Engineer: The target is a DUF3509 domain-containing protein from Deinococcus, possibly just one domain of it: MDMATFRHQVELADFPAGVEVSAHPEGQGWRLRAQGGSGGLELLLTDGAADMYGDAPAVSAALSQLRRQALAGLPDAHPDGTLERLVFVAD

The starting nanobody, numbered sequentially like the target, is: EVQLAESGGGLVEPGGSLRLSCAASGRTFSISSMGWGRQAPGKQRELVATIMSNGFAFYVDSVKGRFTISRDNAKNTVYLQMNSLKPEDTAVYYCNAILELTYKDVEKSWGQGTQVTVSS

Modelled complex:
């Protein structure tokens, strides 16, 4: 995943104020994170999903889901401080 | 406003399968995605799976490979096929819908829930 493309996609998504969006390498993929308040949501974009749909469409879909969840209300963090995590499955 | 009606819960042995259904009615034209959450006794509600209107699906790690979310756009219905069930999957399962009223006005609606119990 190209970080310049990621930053551009995040800007275009126009996340709500107070929500921080980042990407972190994770093995054979990327962990996308949206955090705000006492909660957040992570979405694992696997290399397999990116290979199937292309980097830009896969990132766009993942960010679209994160944006909608952020607007609807991010889940609270778990008691141990970790965030809920979803995996983008290409099927 | 959207009404969500879940069905398909029950009692099943470990390793068994169940199929949950959730039918949406009302102002369904706003629905951008549908999904499932669950809440076990003494725990907070957690996300399980979600599916976008274009068919892209997202799962929590603990159910990936065992659960499959699918949708029938004509019926405004989402399904959760649950295979290889474990006692840890015991919970009330809630259907949800994300309604995109405008690009910036997004709401989430929840159903009343259906009980899934996995025990010998």
């Amino acid at each position: 995943m190209d970080m310049a493309t990621f930053r551009h996609q995040v800007e275009l998504a126009d996340f709500p104020a107070g929500v921080e969006v980042s990407a972190h390498p994770e093995g054979q993929g990327w962990r996308l994170r949206a955090q705000g308040g006492s909660g957040g949501l992570e979405l694992l974009l696997t290399d397999g999903a990116a290979d199937m749909y292309g980097d830009a469409p896969a990132v766009s879909a993942a960010l679209s889901q994160l944006r909608r969840q952020a607007l609807a209300g991010l889940p609270d963090a778990h008691p141990d401080g970790t965030l809920e995590r979803l995996v983008f499955v290409a099927d | 406003e959207v009404q969500l009606a879940e069905s398909g819960g029950g009692l099943v042995e470990p390793g068994g399968s169940l199929r949950l259904s959730c039918a949406a009615s009302g102002r369904t034209f706003s629905i951008s995605s549908m999904g499932w959450g669950r809440q076990a006794p003494g725990k907070q509600r957690e996300l399980v799976a979600t599916i976008m209107s274009n068919g892209f699906a997202f799962y929590v790690d603990s159910v990936k490979g065992r659960f499959t979310i699918s949708r029938d756009n004509a019926k405004n219905t989402v399904y959760l096929q649950m295979n290889s069930l474990k006692p840890e999957d015991t919970a009330v399962y809630y259907c949800n819908a994300i309604l995109e009223l405008t690009y910036k006005d997004v709401e989430k609606s929840w159903g009343q829930g259906t009980q899934v119990t996995v025990s010998s």

Analyst: All structures and binding changes here are computational predictions, not observations.

Engineer: What is the expected affinity change for the first trial, with the nanobody's Thr50 to Gly and Phe58 to Leu, both in CDR2?

Analyst: A decrease, so the starting design remains the parent sequence. Gly50 cannot make threonine's hydrogen bond to target Gln65. Leu58 still reaches target Leu43, Gln65, Leu86 and Phe88, but may fill that largely hydrophobic patch less well. Either substitution could be responsible.

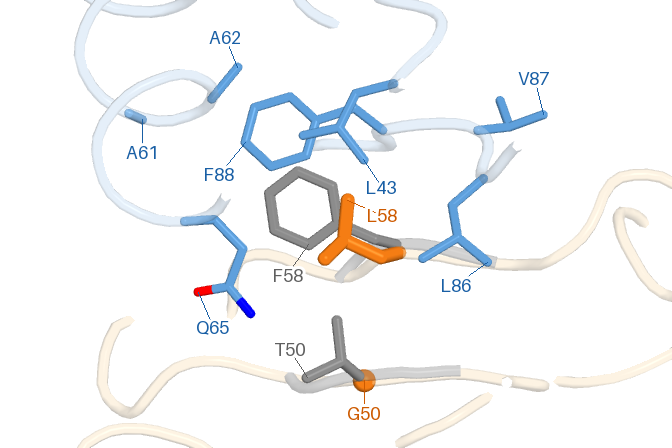
Phe58 to Leu and Thr50 to Gly near target Leu43, Gln65, Leu86 and Phe88, with old side chains gray, new ones orange and target residues blue. Only one of the repeated predictions is pictured each time, with dashes for its possible hydrogen bonds; a bond that most other predictions lack is treated as absent in the text.

Engineer: Tighter or looser binding after Phe56 to Val, also in CDR2?

Analyst: Looser, by prediction, and it is dropped. The phenylalanine ring lies against target Tyr53, Ala61 and Phe88, whereas valine keeps only Phe88. It is probably too short to span this aromatic patch.

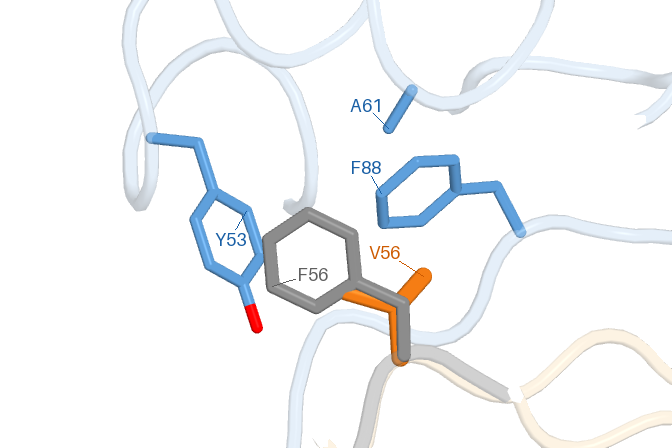
Phe56 to Val beside target Tyr53, Ala61 and Phe88.

Engineer: Give the expected outcome of Ser32 to Ala in CDR1 with Glu100 to Leu in CDR3.

Analyst: Likely much impaired relative to the parent sequence, which stays. The variant has no reliable bound arrangement. Previously, Ser32 rested against target Arg68, and Glu100 formed salt bridges with target Arg67 and Arg68. Removing the acid that pairs with both is a plausible cause, though the two substitutions are not separated.

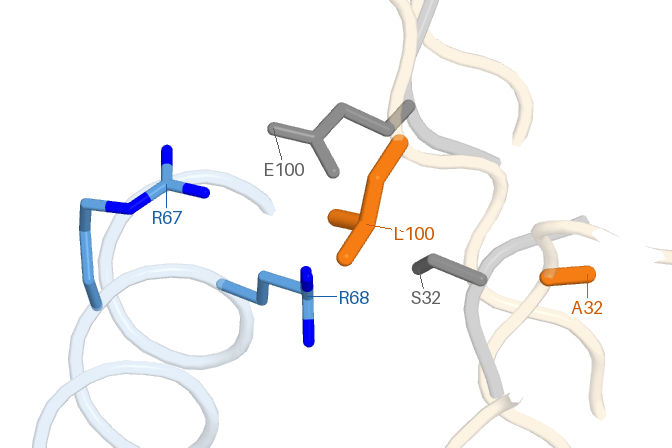
Glu100 to Leu and Ser32 to Ala, laid onto the earlier pose, near target Arg67 and Arg68.

Engineer: What does Ser32 to Asn alone do to affinity?

Analyst: Raises it, in the prediction, and Asn32 is carried forward. Asparagine keeps the contact with target Arg68 and adds a hydrogen bond, probably because its amide reaches farther than serine's hydroxyl. The nanobody's Met52 also gains contact with target Gln65.

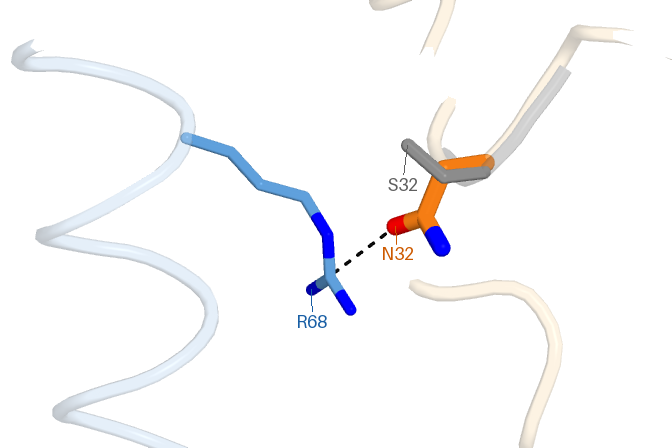
Ser32 to Asn beside target Arg68.

Engineer: What affinity change is expected from Phe58 to Tyr with Tyr103 to Val in CDR3?

Analyst: A large decrease, and neither is kept. The variant cannot be placed confidently on the target. Phe58 sat among target Leu43, Ala62, Leu86, Val87 and Phe88, where a hydroxyl may be hard to accommodate. Tyr103 lay against target Asp14 and Arg67 and hydrogen-bonded to the target's Ala13 backbone, a reach valine lacks. Either could matter.

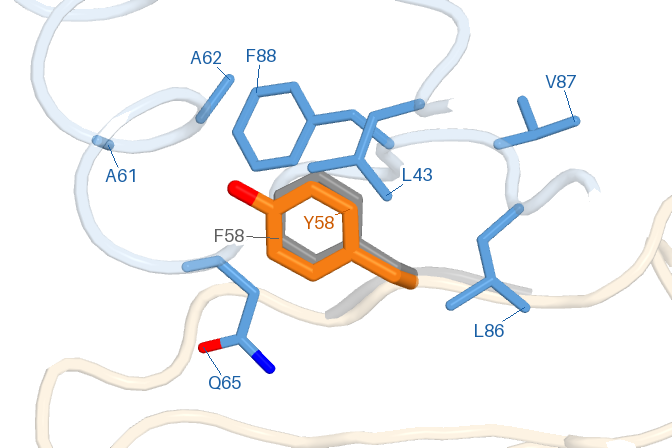
Phe58 to Tyr among target Leu43, Ala62, Leu86, Val87 and Phe88.

Engineer: Tighter or looser after Phe56 to Leu with Glu107 to Pro in CDR3?

Analyst: Much looser, as modelled, so the parent sequence stands. No dependable pose emerges. Leucine removes the ring that met target Tyr53, Ala61 and Phe88. Glu107 only grazed target Ala72, but proline restricts the backbone and might distort CDR3. The blame cannot be divided.

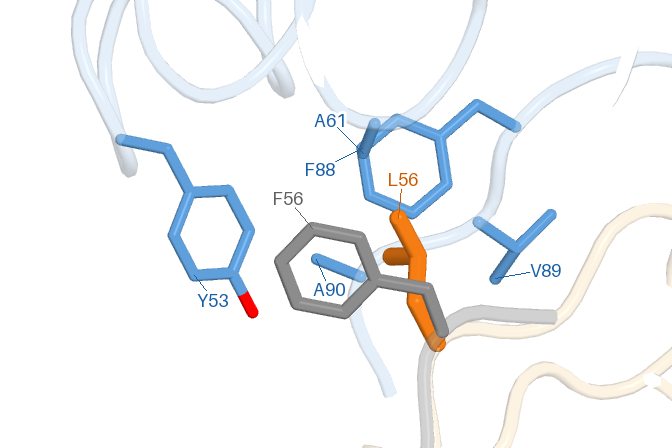
Phe56 to Leu, laid onto the earlier pose, near target Tyr53, Ala61 and Phe88.

Engineer: How is Ser33 to Thr, in CDR1, expected to compare with the parent sequence?

Analyst: Binding is likely impaired, so serine stays. Ser33 hardly meets target Gln65, while threonine hydrogen-bonds to it. The contacts do not explain the decline, and an added hydrogen bond evidently does not guarantee a gain.

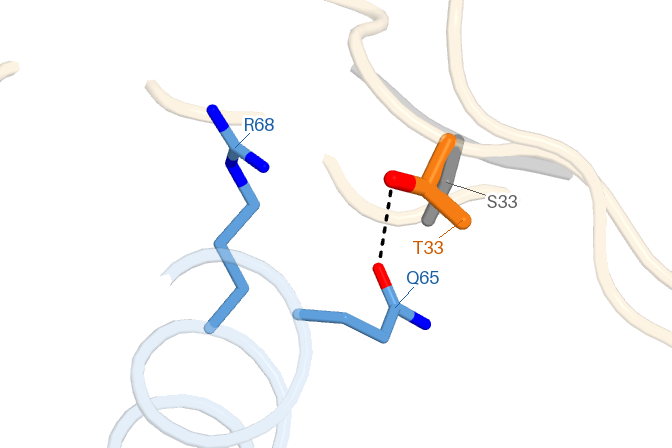
Ser33 to Thr near target Gln65 and Arg68.

Engineer: What does Asn32 to Tyr do to affinity?

Analyst: The prediction is that it reduces it, so Asn32 remains. Tyrosine gives up the hydrogen bond to target Arg68 and finds no stable partner. The nanobody's Tyr103 also loses hydrogen bonds to target Ala13 and Arg67, although a few contacts form elsewhere. The ring may be too bulky for a spot that suits a compact amide.

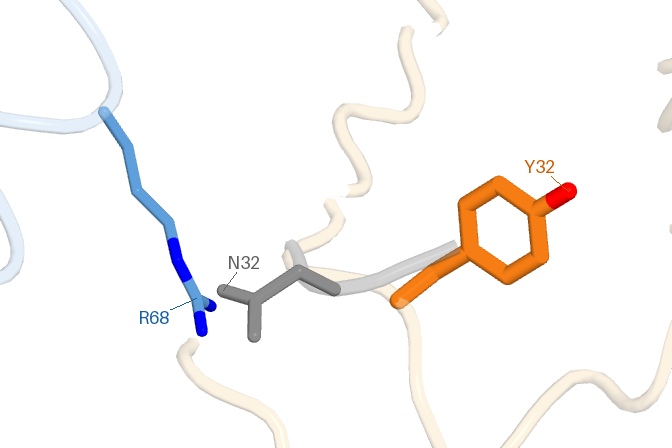
Asn32 to Tyr beside target Arg68.

Engineer: What is the expected affinity change for Ala57 to Leu, in CDR2?

Analyst: A decrease, and it is set aside. Both residues make the same backbone-to-backbone hydrogen bond with target Val89. Leucine's extra bulk adds no contact, and the reason for the drop is unclear.

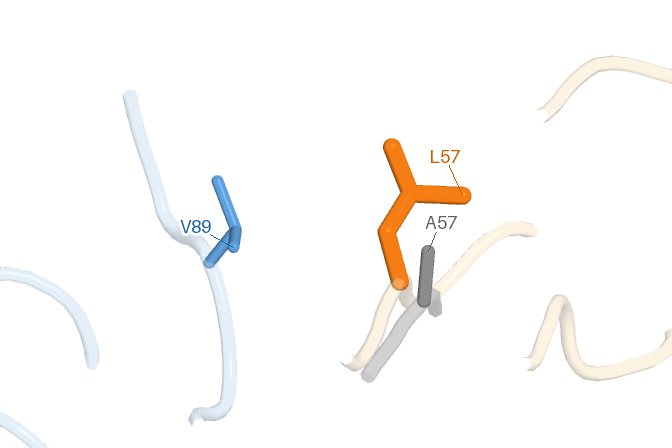
Ala57 to Leu beside target Val89.

Engineer: Tighter or looser after Thr50 to Val with Tyr103 to Trp?

Analyst: Neither, really, in the prediction, so the parent sequence is unchanged. Val50 trades the hydrogen bond to target Gln65 for contact with target Leu86, while the nanobody's Ser33 takes up bonding to Gln65. Trp103 loses the bond to target Ala13 but still lies against target Asp14 and Arg67, keeping its backbone bond to the latter. Another large ring seems tolerable there.

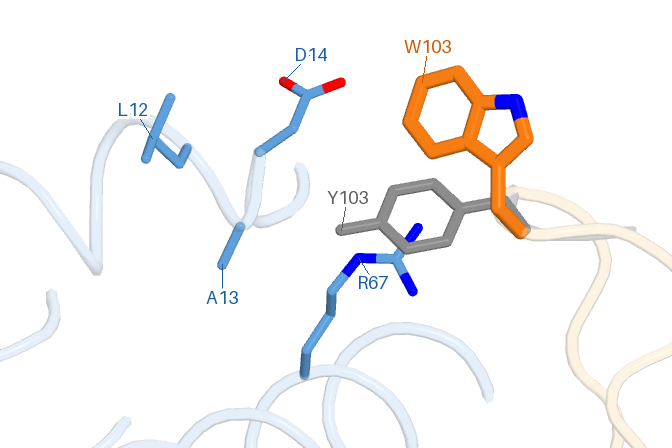
Tyr103 to Trp near target Ala13, Asp14 and Arg67.

Engineer: Give the expected outcome of Thr102 to Ser with Val106 to Ala, both in CDR3.

Analyst: Likely comparable to the parent sequence, and not adopted. Neither residue at 102 has a lasting target contact. Val106 touched target Arg68 and Leu71, while alanine touches Leu71 and Ala72. The nanobody's Glu100 loses its salt bridge to target Arg67, and its Tyr103 switches a hydrogen bond from target Ala13 to Asp14. These shifts may roughly cancel.

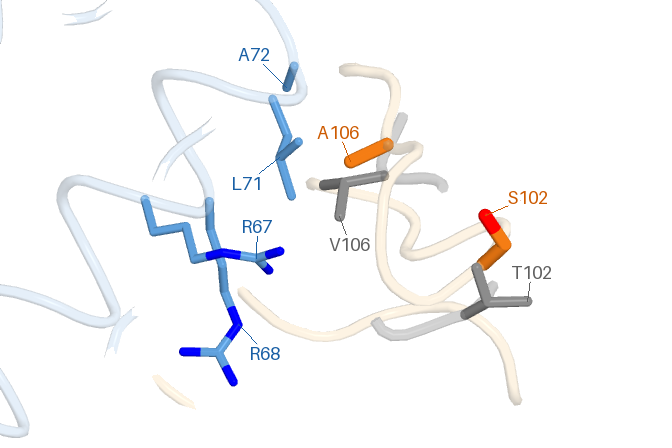
Val106 to Ala and Thr102 to Ser, with target Arg67, Arg68, Leu71 and Ala72.

Engineer: What do Phe56 to Arg and Tyr103 to Arg together do to affinity?

Analyst: They sharply reduce predicted affinity, and both are discarded. No trustworthy complex results. Position 56 would bring a charge to the patch of target Tyr53 and Phe88, and position 103 would put one beside the target's already positive Arg67. Losing either ring could also contribute.

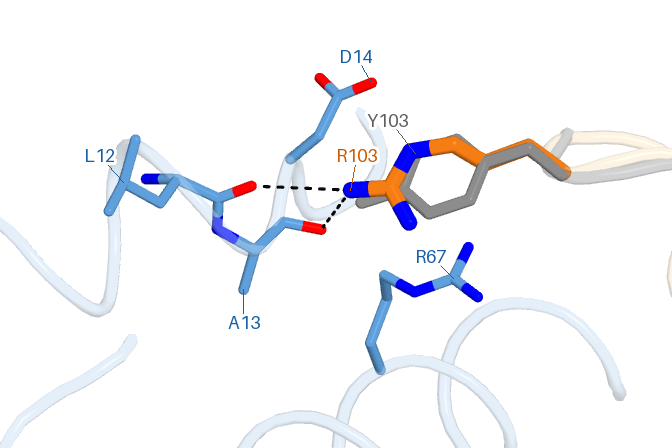
Tyr103 to Arg near target Ala13, Asp14 and Arg67.

Engineer: What affinity change is expected from Ala57 to Lys with Lys108 to Arg in CDR3?

Analyst: An increase, and both join the parent sequence. Lys57 retains the backbone bond to target Val89 and adds a salt bridge to target Asp91, which leucine could not offer. Arg108 preserves the hydrogen bond to target Gln69. The nanobody's framework Glu46 also no longer sits close to the like-charged target Glu84. Better charge pairing may explain the gain, but neither substitution can be credited alone.

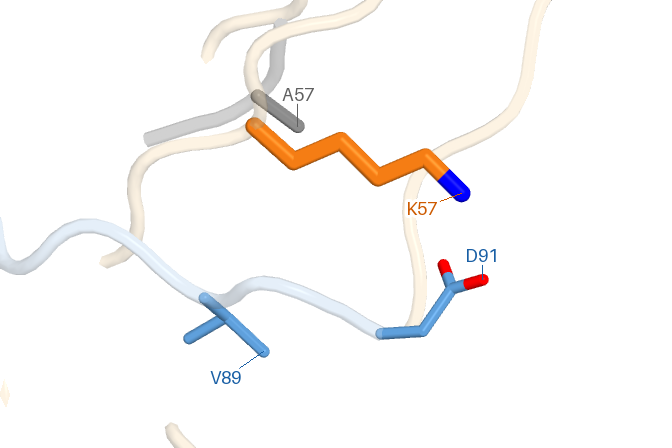
Ala57 to Lys near target Val89 and Asp91.

Engineer: Tighter or looser after Asn54 to Glu with Tyr59 to Arg, both in CDR2?

Analyst: Tighter, as computed, and both are carried forward. Asn54 only brushed target Ala61, and Glu54 has no persistent partner. Arg59 keeps tyrosine's backbone bond to target Val87 and its contact with Val89, and now also lies against Val87. The nanobody's Lys57 loses its salt bridge to target Asp91 but settles against Val89. Closer packing along this target strand may be what helps, though the pair is not separated.

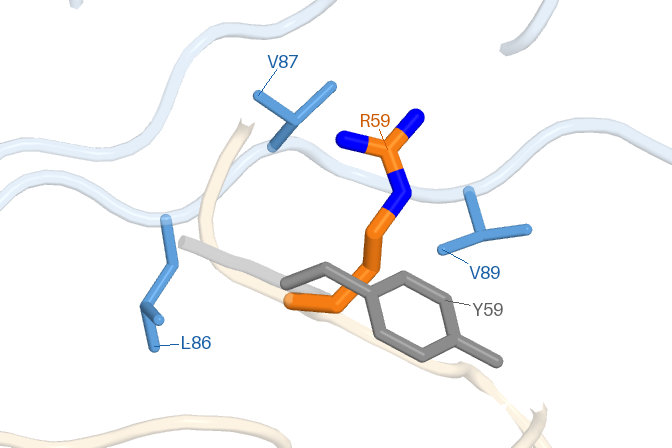
Tyr59 to Arg along target Leu86, Val87 and Val89.

Engineer: How is Ser33 to Thr with Phe56 to Tyr expected to compare with the parent sequence?

Analyst: Binding is likely similar, and neither is kept. Tyr56 preserves the contacts with target Tyr53, Ala61 and Phe88, consistent with a preference for an aromatic ring. Ser33 by now hydrogen-bonds to target Gln65, whereas Thr33 only skims it and Arg68, and the nanobody's Thr50 takes over the bond. Opposing effects could be hidden in the pair.

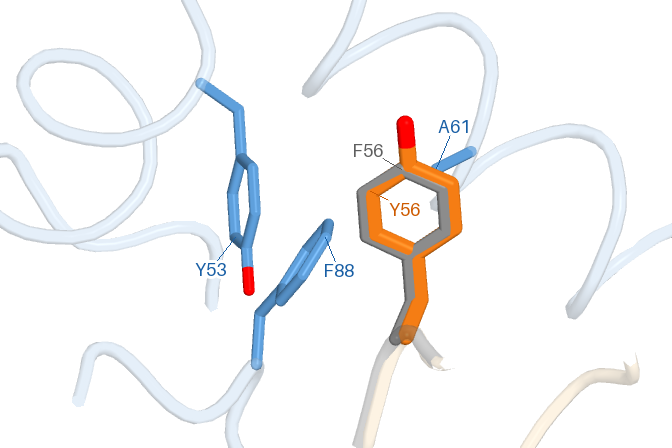
Phe56 to Tyr beside target Tyr53, Ala61 and Phe88.

Engineer: What does Phe58 to Ile do to affinity?

Analyst: It greatly reduces modelled affinity, so Phe58 stays. Isoleucine still meets target Leu43, Gln65, Leu86 and Phe88, but loses Ala62 and Val87. The nanobody's Arg59 also stops resting against Val87. This single substitution suggests that hydrophobicity is not enough, and that the site needs the ring's size and flat shape.

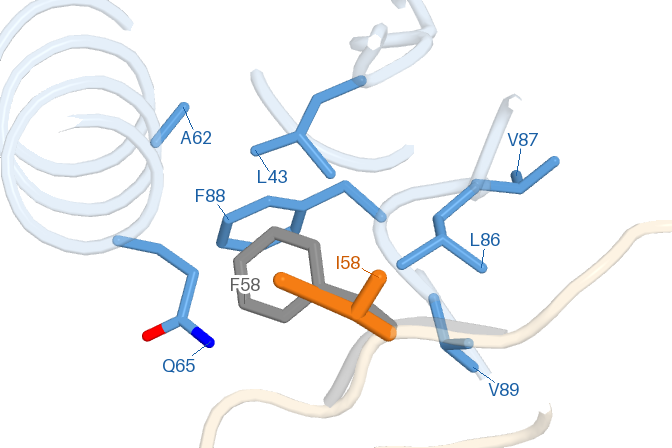
Phe58 to Ile among target Leu43, Ala62, Gln65, Leu86, Val87 and Phe88.

Engineer: What is the expected affinity change for Arg59 to His with Arg108 to His?

Analyst: A large decrease, so both arginines remain. His59 keeps the contacts with target Val87 and Val89. His108 still meets target Gln69 and Ala72 but loses the hydrogen bond to the target's Gly73 backbone. Elsewhere, the nanobody's Glu46 again approaches target Glu84, and its Tyr103 loses some contacts, though its Lys57 regains target Asp91. Histidine's shorter reach and mostly neutral state may matter, but the contacts only partly explain so large a drop.

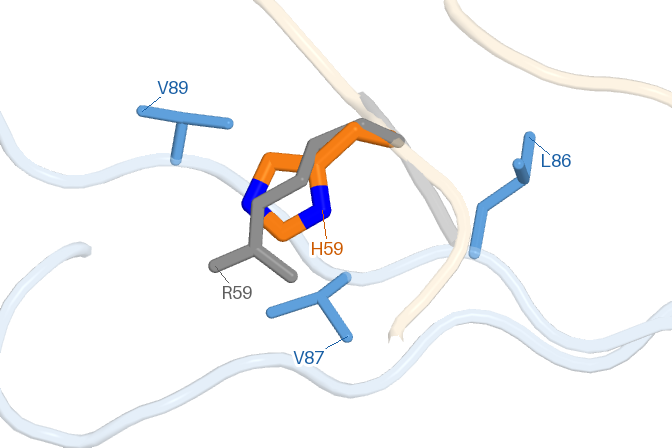
Arg59 to His along target Leu86, Val87 and Val89.

Engineer: Tighter or looser after Lys57 to Val with Lys104 to Tyr in CDR3?

Analyst: Neither, by prediction, so both lysines stay. Val57 keeps the backbone bond and packing with target Val89. Tyr104 loses the salt bridge to target Asp14 but still touches and hydrogen-bonds to it. Retaining both partners may explain why these charges seem dispensable here.

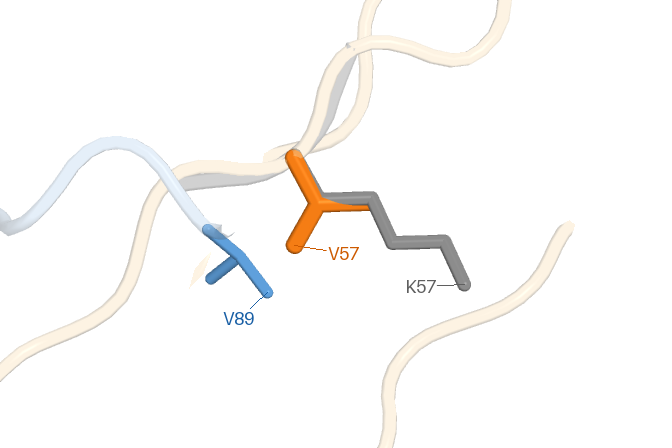
Lys57 to Val beside target Val89.

Engineer: Which design is best overall?

Analyst: The one carrying Ser32 to Asn, Asn54 to Glu, Ala57 to Lys, Tyr59 to Arg and Lys108 to Arg. Its predicted binding is far better than the starting design's, with a confidently modelled interface: EVQLAESGGGLVEPGGSLRLSCAASGRTFSINSMGWGRQAPGKQRELVATIMSEGFKFRVDSVKGRFTISRDNAKNTVYLQMNSLKPEDTAVYYCNAILELTYKDVERSWGQGTQVTVSS

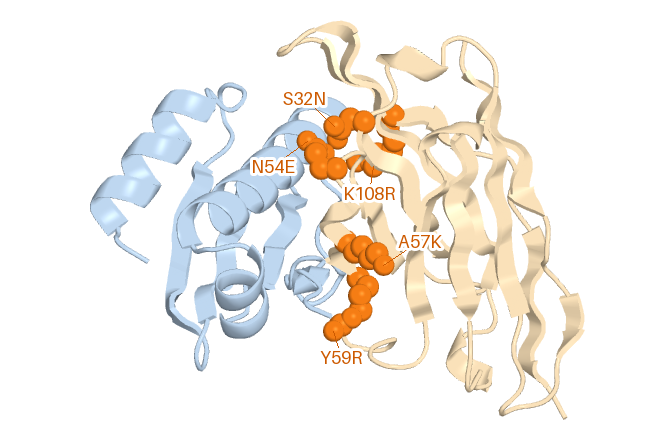
The whole final complex, with the target pale blue, the nanobody pale orange and side chains that differ from the start as orange spheres.

Engineer: What does this target want from a binder?

Analyst: The predictions favor two aromatic anchors in CDR2: Phe58 against the target's Leu43, Leu86 and Phe88, and Phe or Tyr at 56 against its Tyr53 and Phe88. Binder positions 57 and 59 pair through their backbones with target Val89 and Val87, with lysine and arginine there in the best design.

Along the target's helix, they favor polar partners: binder Asn32 for Arg68, Glu100 for Arg67 and Arg68, and Arg108 for Gln69 and the nearby Gly73 backbone. A large ring at binder position 103 and a hydrogen-bonding side chain at 104 suit the area around target Asp14. Only Asn32 is isolated as a gain, and support for several other choices comes from paired substitutions.

They disfavor aliphatic replacements for the CDR2 rings, tyrosine at 32, leucine at 57 and, on its own, threonine at 33. On paired evidence only, it also seems best to avoid removing the acid at 100, introducing proline at 107, putting arginine at 56 and 103, or putting histidine at 59 and 108.